Client: The target is a bacterial HTH iclR-type domain-containing protein.

Target sequence: MSLRSERRTKRRGRGQRAEGAPAATDILKVLKALKEALDHALTLTALARKVSLKVGPCQDICQQLSEEGLLEIEPDPETGNDLIKLSAKGMGLS

Starting minibinder: SNRRMIRIVIKQIRVYSKRQQAKLQGKEEEVEEEMEEVEEEIEELKEENQEEVEETQKGLKEFFDDIDEEIKAALN

This is the structural model for those sequences.
């Protein structure tokens, strides 16, 4: 049972390990996830999970995009889990 | 620099939207100046972190391509 070479030459996809720190590409992941979602909307926790971010950094991205008019944040006082919606401007159709 | 990347991505999305509308109205030249400004900012950002910028631009192109496909489908 000797050591084997650790050749990993598979290129089926990009198995990149991204840490949870927000980056500019996380903007695109957020927008893409919302665009693919039913009715272009996701709750904050579902969105954060889908883009592999902690809720805090994901919320910061959503706040920035909301300030620019690309998405809307609909508070849910009963659960505290806001609903994030892609606006018409965020869809590039305005 | 992270805020600059976020800002340029948002600006590219706005320019893309304007470009689609300008094509319908015959005002394409109004968008060309903004497109040049975005391209200059992208080149400046590449000097700081070329790999991150290129990855972001690739993702953005895919995002726009998906929108283009949805528009084509909706017009049918």
């Amino acid at each position: 049972m000797s050591l084997r070479s650790e050749r990993r030459t598979k290129r089926r996809g990009r198995g990149q390990r991204a840490e949870g720190a927000p980056a500019a590409t996380d903007i695109l992941k957020v927008l893409k996830a919302l665009k693919e979602a039913l009715d272009h909307a996701l709750t904050l926790t579902a969105l954060a999970r889908k883009v592999s971010l902690k809720v805090g950094p994901c919320q910061d991205i959503c706040q920035q995009l909301s300030e620019e008019g690309l998405l809307e944040i609909e508070p849910d006082p009963e659960t505290g889990n806001d609903l994030i919606k892609l606006s018409a401007k965020g869809m590039g159709l305005s | 620099s992270n805020r600059r990347m976020i800002r340029i991505v948002i600006k590219q999305i706005r320019v893309y939207s304007k470009r689609q509308q300008a094509k319908l109205q015959g005002k394409e030249e109004e968008v060309e100046e903004e497109m040049e400004e975005v391209e200059e900012e992208i080149e400046e950002l590449k000097e700081e972190n070329q790999e991150e910028v290129e990855e972001t631009q690739k993702g953005l192109k895919e995002f726009f391509d998906d929108i283009d496909e949805e528009i084509k489908a909706a017009l049918n």

Consultant: All structures and outcomes here are computed by a structural model, so they are plausible predictions that no measurement has confirmed.

Client: What happens with Arg3Leu, Gln21Thr and Thr56Lys in the binder?

Consultant: This candidate scores below the starting design. Arg3 in helix 1 only grazes the target's Gln64, Gln21 has no lasting partner, and Thr56 in helix 3 brushes the target's Ala24, Thr25 and Leu28. The mutant cannot be placed reliably, so no single mutation can be blamed.

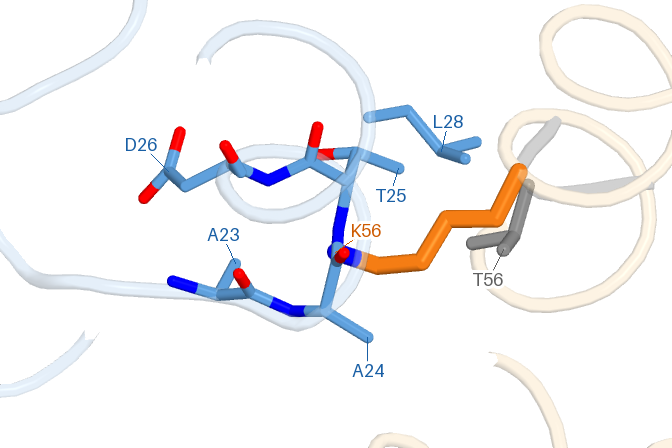
Thr56Lys, laid onto the earlier pose near target Ala24, Thr25 and Leu28, with the old side chain gray, the new one orange and target residues blue. Each close-up shows one of several predicted models, with close polar atoms joined by dashes; some don't hold up in repeat predictions, and the text doesn't count them.

Client: And Ile10Val, Phe63Ser and Ile67Val?

Consultant: Together they are predicted to be deleterious, and the binding mode becomes uncertain. In the starting design, Ile10 rests against the target's Leu65 and Glu68, Phe63 against its Leu31, and Ile67 against its Lys35. All three side chains shrink, so lost nonpolar contact is a plausible cause.

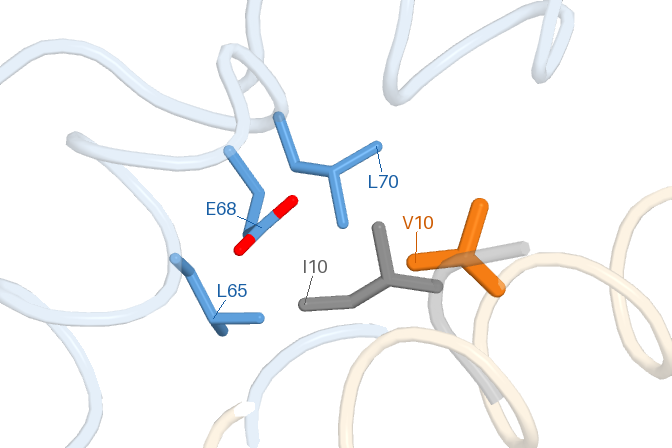
Ile10Val beside target Leu65, Glu68 and Leu70.

Client: What does Ile6Arg do alone?

Consultant: It ranks about level with the starting design. Ile6 in helix 1 lies against the target's Ile27. Arginine keeps that contact, reaches the target's Pro22 and Ala24, and hydrogen-bonds to its Gln64, while the binder's Asp66 gains a salt bridge with target Lys32. These additions bring no clear advantage, and the mutation is not kept.

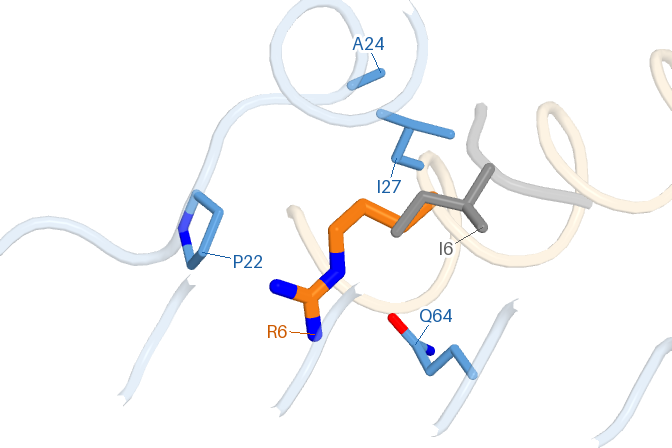
Ile6Arg with target Pro22, Ala24, Ile27 and Gln64.

Client: How about Arg3Thr, Ile10Asn and Gln21Val?

Consultant: The candidate ranks worse than the start and has no dependable pose. Binder positions 3 and 21 have little contact to lose, whereas Ile10 meets the target's Leu65 and Glu68. A polar amide may suit that leucine poorly, although the mutations are not separated.

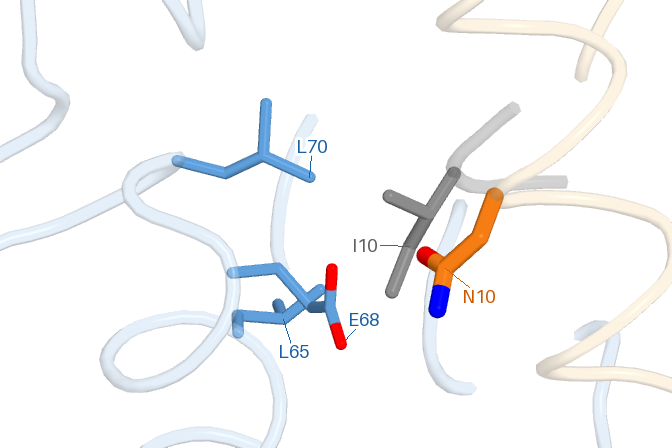
Ile10Asn, laid onto the earlier pose, near target Leu65, Glu68 and Leu70.

Client: What about Asn2Phe, Ile6Val and Ile67Leu?

Consultant: They score below the starting design. Asn2 skims the target's Pro22, Ala23 and Ala24, while Ile6 and Ile67 sit against its Ile27 and Lys35, respectively. Both isoleucine replacements stay hydrophobic but change shape. With the mutant's position unresolved, the cause remains open.

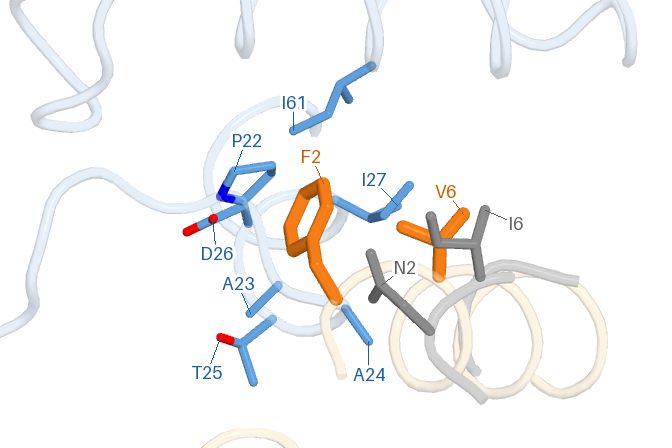
Asn2Phe and Ile6Val, laid onto the earlier pose, near target Pro22, Ala23, Ala24 and Ile27.

Client: How does Phe63Leu fare?

Consultant: It is predicted to be neutral and is not adopted. The phenylalanine in helix 3 presses on the target's Leu31, while leucine makes only light contact with target Leu28, Leu31, Lys35 and Met91. The aromatic ring appears dispensable when another hydrophobic group takes its place.

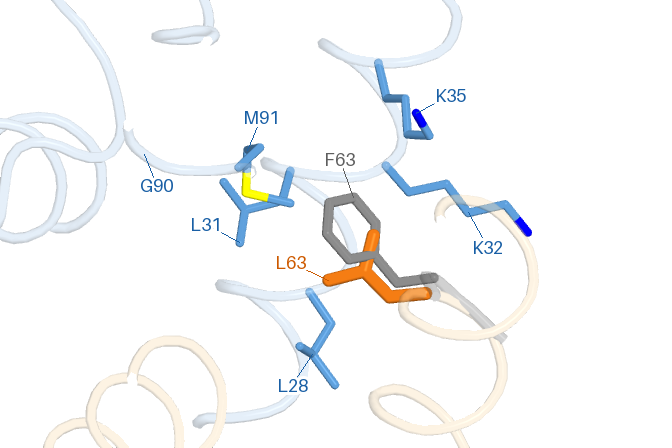
Phe63Leu among target Leu28, Leu31, Lys35 and Met91.

Client: And Glu54Arg?

Consultant: That ranks worse than the start, with no trustworthy placement on the target. The mutation reverses a charge in helix 3, but Glu54 has no consistent target partner, so contacts do not explain the result.

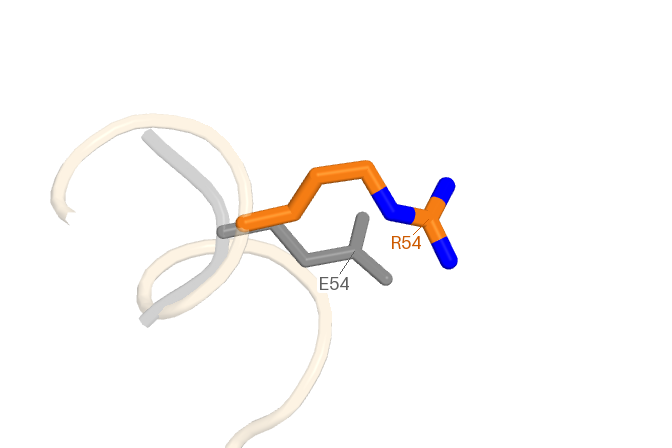
Glu54Arg, with no target residue close enough to draw.

Client: What comes of Asn2Trp, Gln21Leu and Thr56Asn?

Consultant: The combination is predicted to be deleterious. The original residues are peripheral: Asn2 lightly touches the target around Pro22, Thr56 does so around Thr25, and Gln21 makes no steady contact. The mutant's pose is too uncertain to show whether the bulky tryptophan or another change is responsible.

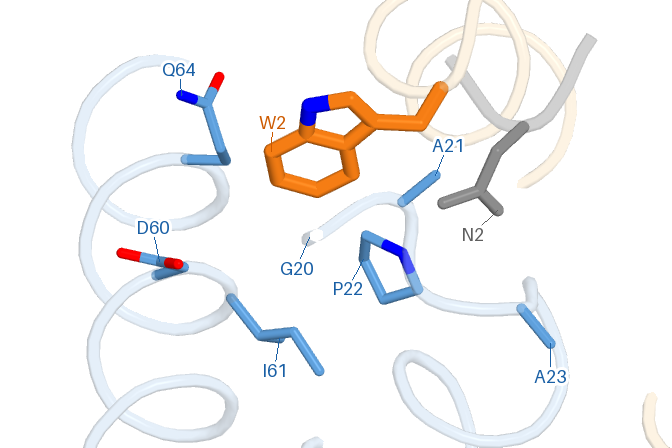
Asn2Trp near target Ala21, Pro22, Ala23 and Gln64.

Client: What if Phe63Asp is the only mutation?

Consultant: It scores below the starting design, and the model cannot settle on a complex. A short, charged side chain replaces the ring that covers the target's Leu31. Since leucine is tolerated here, the likely problem is putting a carboxylate, which favors water, against a nonpolar patch.

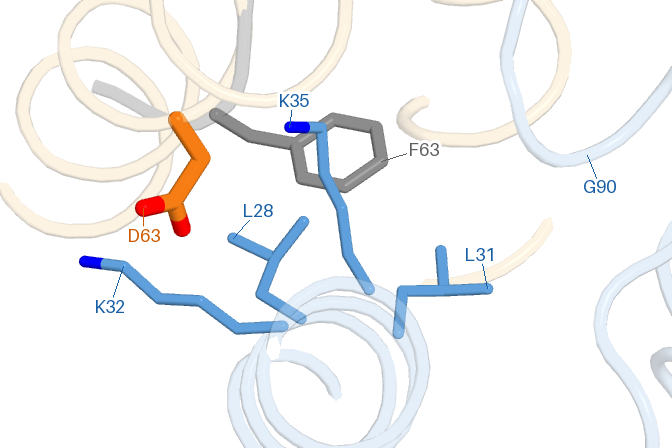
Phe63Asp, laid onto the earlier pose, near target Leu28, Leu31 and Lys35.

Client: Does Gln21Asn change anything?

Consultant: The candidate scores about the same as the start. Where glutamine has no stable partner, the shorter amide hydrogen-bonds to the backbone of the target's terminal Ser94. A bond to a presumably mobile chain end may be worth little, and the starting design remains the best so far.

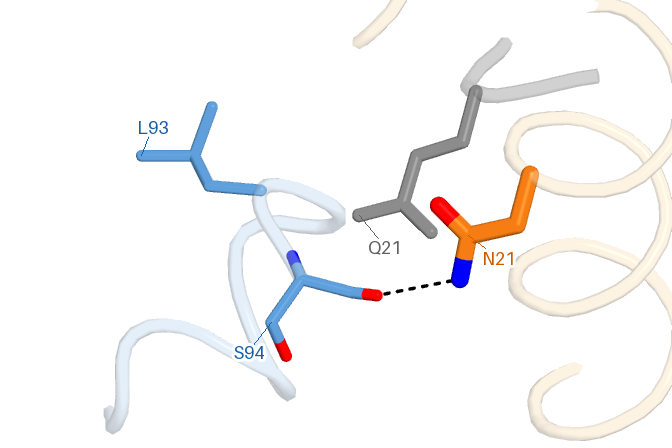
Gln21Asn beside target Leu93 and Ser94.

Client: What about Ile6Arg, Ile10Leu and Gly59Leu together?

Consultant: This candidate ranks better and becomes the best design so far. Arg6 retains the contact with target Ile27, adds Pro22 and Ala24, and hydrogen-bonds to the Pro22 backbone. Position 10 shifts from the target's Leu65 and Glu68 to its Ile27 and Gln64. In helix 3, Gly59 hardly reaches target Leu28, but leucine lies against both Thr25 and Leu28. The binder's Val9 also gains contact with that target leucine.

Replacing glycine plausibly fills a gap and steadies the helix. Ile6Arg alone is neutral, which suggests the leucines matter, but neither is isolated. All three mutations carry forward.

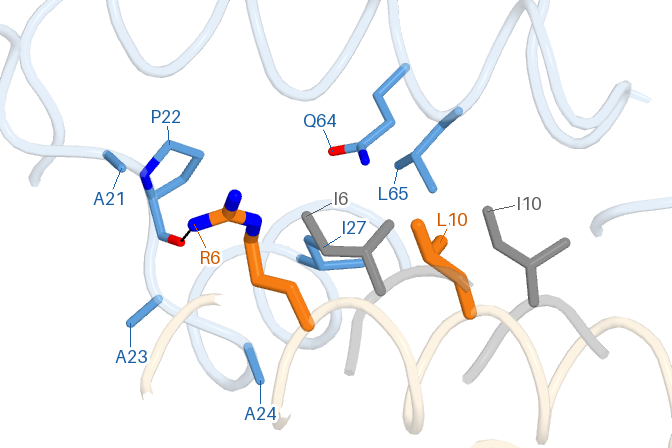
Ile6Arg and Ile10Leu with target Pro22, Ala24, Ile27, Gln64 and Leu65.

Client: How does Arg14Met do on that background?

Consultant: It scores far below the best design so far. Arg14 in helix 1 forms a salt bridge with the target's Glu68, which uncharged methionine cannot do. Losing that pairing may explain the drop, though the mutant has no reliable pose to inspect.

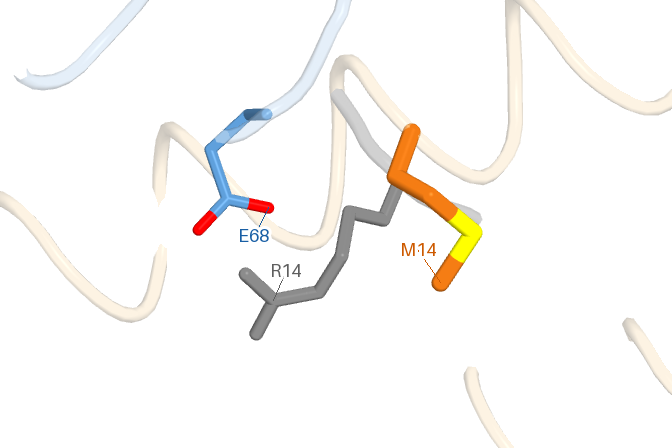
Arg14Met near target Glu68.

Client: And Ser17Ala, Gln20Asn and Phe63Leu?

Consultant: They are predicted to be strongly beneficial, and all enter the best design so far. Ser17 only brushes target Lys89, whereas alanine nestles against target Met91. Gln20 has no regular partner, but asparagine meets target Gly92. Leu63 preserves the ring's contacts with target Leu31 and Lys35 and adds Met91. Meanwhile, the binder's Met5 and Leu10 lose their close contacts with target Ala24 and Gln64, respectively.

Helices 1 and 3 now flank the target's Met91 with nonpolar groups, which may account for the gain. Phe63Leu is neutral on the starting design, and the credit here belongs to the set.

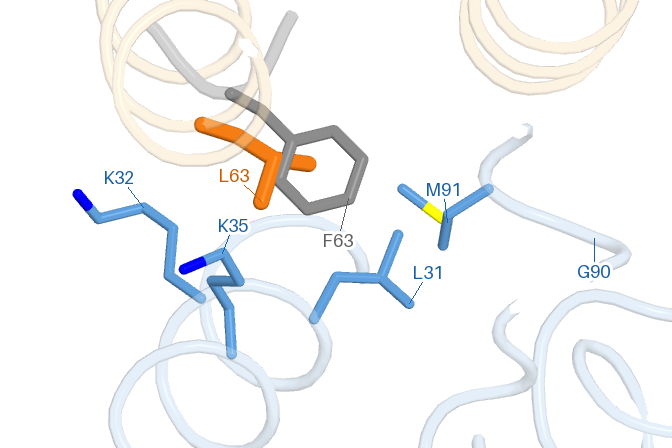
Phe63Leu with target Leu31, Lys35 and Met91.

Client: What happens with Met5Leu, Arg14Met and Leu63Tyr?

Consultant: The candidate ranks far worse than the best design so far. Leu5 sits closer against target Ala24 than methionine does. Arg14 only grazes target Glu68 in this background, and Met14 lies against target Glu68, Leu70 and Lys89. Tyr63 keeps target Leu31 and hydrogen-bonds to the Gly90 backbone, but gives up Lys35 and Met91.

The binder's Tyr16, Ala17 and Asn20 gain contacts with target Gly92, while its Ile13 and Ala17 lose target Met91 and its Ile67 loses target Leu93. The larger tyrosine may disturb the fit around that methionine, but Arg14Met is already harmful alone in the previous background and could contribute.

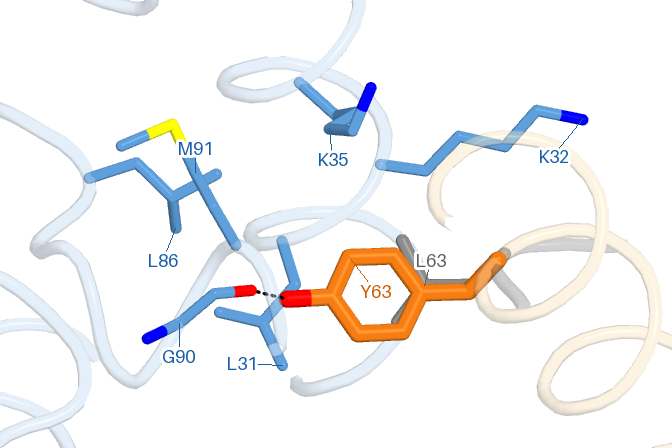
Leu63Tyr near target Leu31, Lys35, Gly90 and Met91.

Client: What does Glu70Asp do?

Consultant: It scores above the best design so far and is carried forward. Glu70, late in helix 3, lies along the target's Lys35, forms a salt bridge with it and hydrogen-bonds to target His40. Aspartate keeps only the salt bridge. A shorter side chain might sacrifice less freedom in making that pair, but the contacts alone do not explain the improvement.

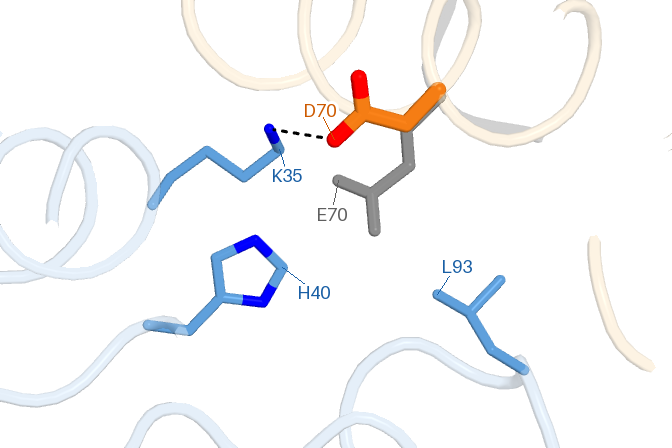
Glu70Asp with target Lys35, His40 and Leu93.

Client: How about Arg6Met, Leu10Val and Glu55Pro?

Consultant: These are predicted to be deleterious relative to the best design so far. Met6 touches target Pro22, Ile27 and Gln64 but cannot make arginine's hydrogen bond to the Pro22 backbone. Val10 keeps target Glu68 and adds Leu70. Pro55 largely loses glutamate's contact with target Thr25, and proline may also distort helix 3.

Elsewhere, the binder's Asn2 gains contacts with target Ala21 and Pro22. However, its Val9 loses target Ala24, its Asn20 loses a hydrogen bond to the target Met91 backbone, and its Glu62 loses a salt bridge with target Lys32. The harm cannot be assigned to one mutation.

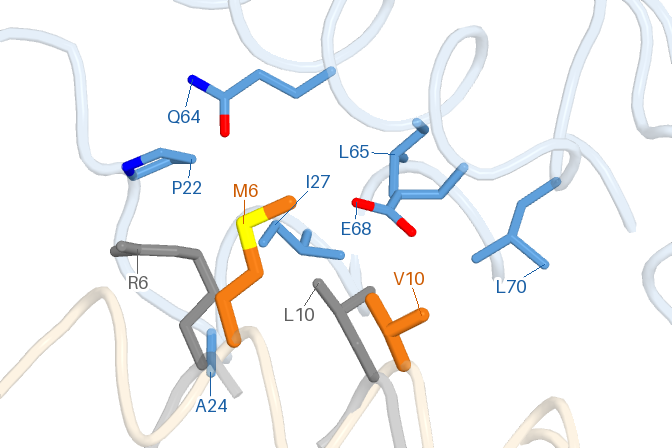
Arg6Met and Leu10Val with target Pro22, Ile27, Gln64, Glu68 and Leu70.

Client: And Ile13Val?

Consultant: It ranks far worse than the best design so far. Like isoleucine, valine contacts the target's Leu70 and Met91, and it also touches Leu31. The binder's Arg6 even gains contact with target Pro22, and its Gln21 bonds to the target Lys89 backbone. These contacts do not account for the drop; perhaps being one carbon smaller leaves the hydrophobic site less well filled.

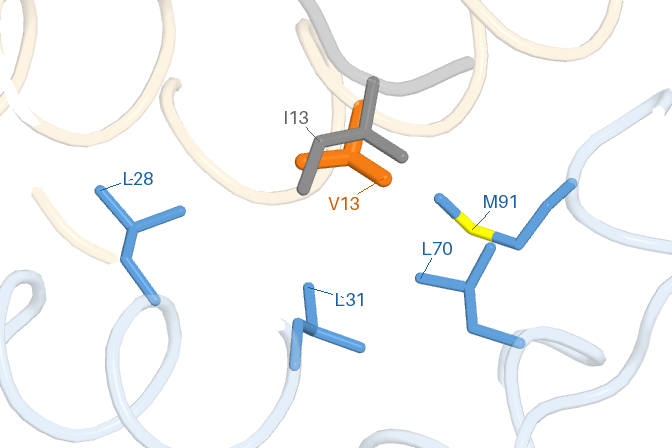
Ile13Val among target Leu28, Leu31, Leu70 and Met91.

Client: What about Asn2Tyr?

Consultant: This candidate scores below the best design so far. Asparagine skims the target from Ala21 to Ala24, while tyrosine finds no persistent partner. The ring adds bulk without a useful contact, although so small a contact loss leaves the reason unclear.

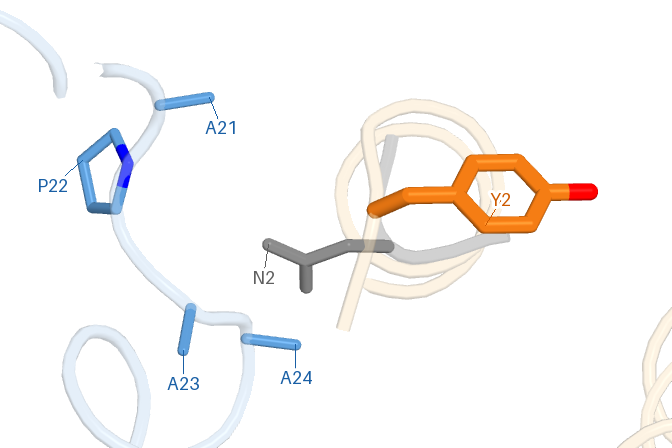
Asn2Tyr near target Ala21, Pro22, Ala23 and Ala24.

Client: Which design is best overall?

Consultant: It is the one carrying Ile6Arg, Ile10Leu, Ser17Ala, Gln20Asn, Gly59Leu, Phe63Leu and Glu70Asp. It ranks far better than the start, and its interface is predicted with confidence.

Final sequence: SNRRMRRIVLKQIRVYAKRNQAKLQGKEEEVEEEMEEVEEEIEELKEENQEEVEETQKLLKELFDDIDEDIKAALN

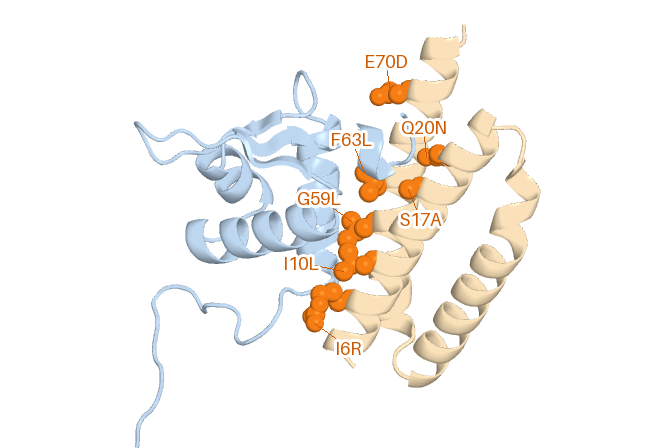
The final complex, with the target pale blue, the binder pale orange and side chains that differ from the start as orange spheres.

Client: So what does this target want from a binder?

Consultant: The predictions favor a closely fitted nonpolar face across helices 1 and 3. The binder's Val9, Leu59 and Leu60 cover target Leu28, and its Leu63 covers target Leu31. Binder Ile13, Ala17 and Ile67 gather around target Met91, with Ile13 also reaching target Leu70, and Ile67 and Ile71 meeting target Leu93. Binder Leu10 rests against target Glu68.

Polar groups border that face. The binder's Arg6 and Asn20 hydrogen-bond to the target backbone at Pro22 and Met91, respectively, while its acidic Glu62 and Asp70 pair with target Lys32 and Lys35. Arginine is favored over methionine at binder position 14, near target Glu68, although its salt bridge does not persist in every design.

The predictions argue against shrinking binder Ile13 to valine, putting aspartate at 63, arginine at 54 or tyrosine at 2. Tyrosine at 63 and proline at 55 are suspect, but appear only in combinations. Extra contacts alone are a poor guide to which design the predictions favor.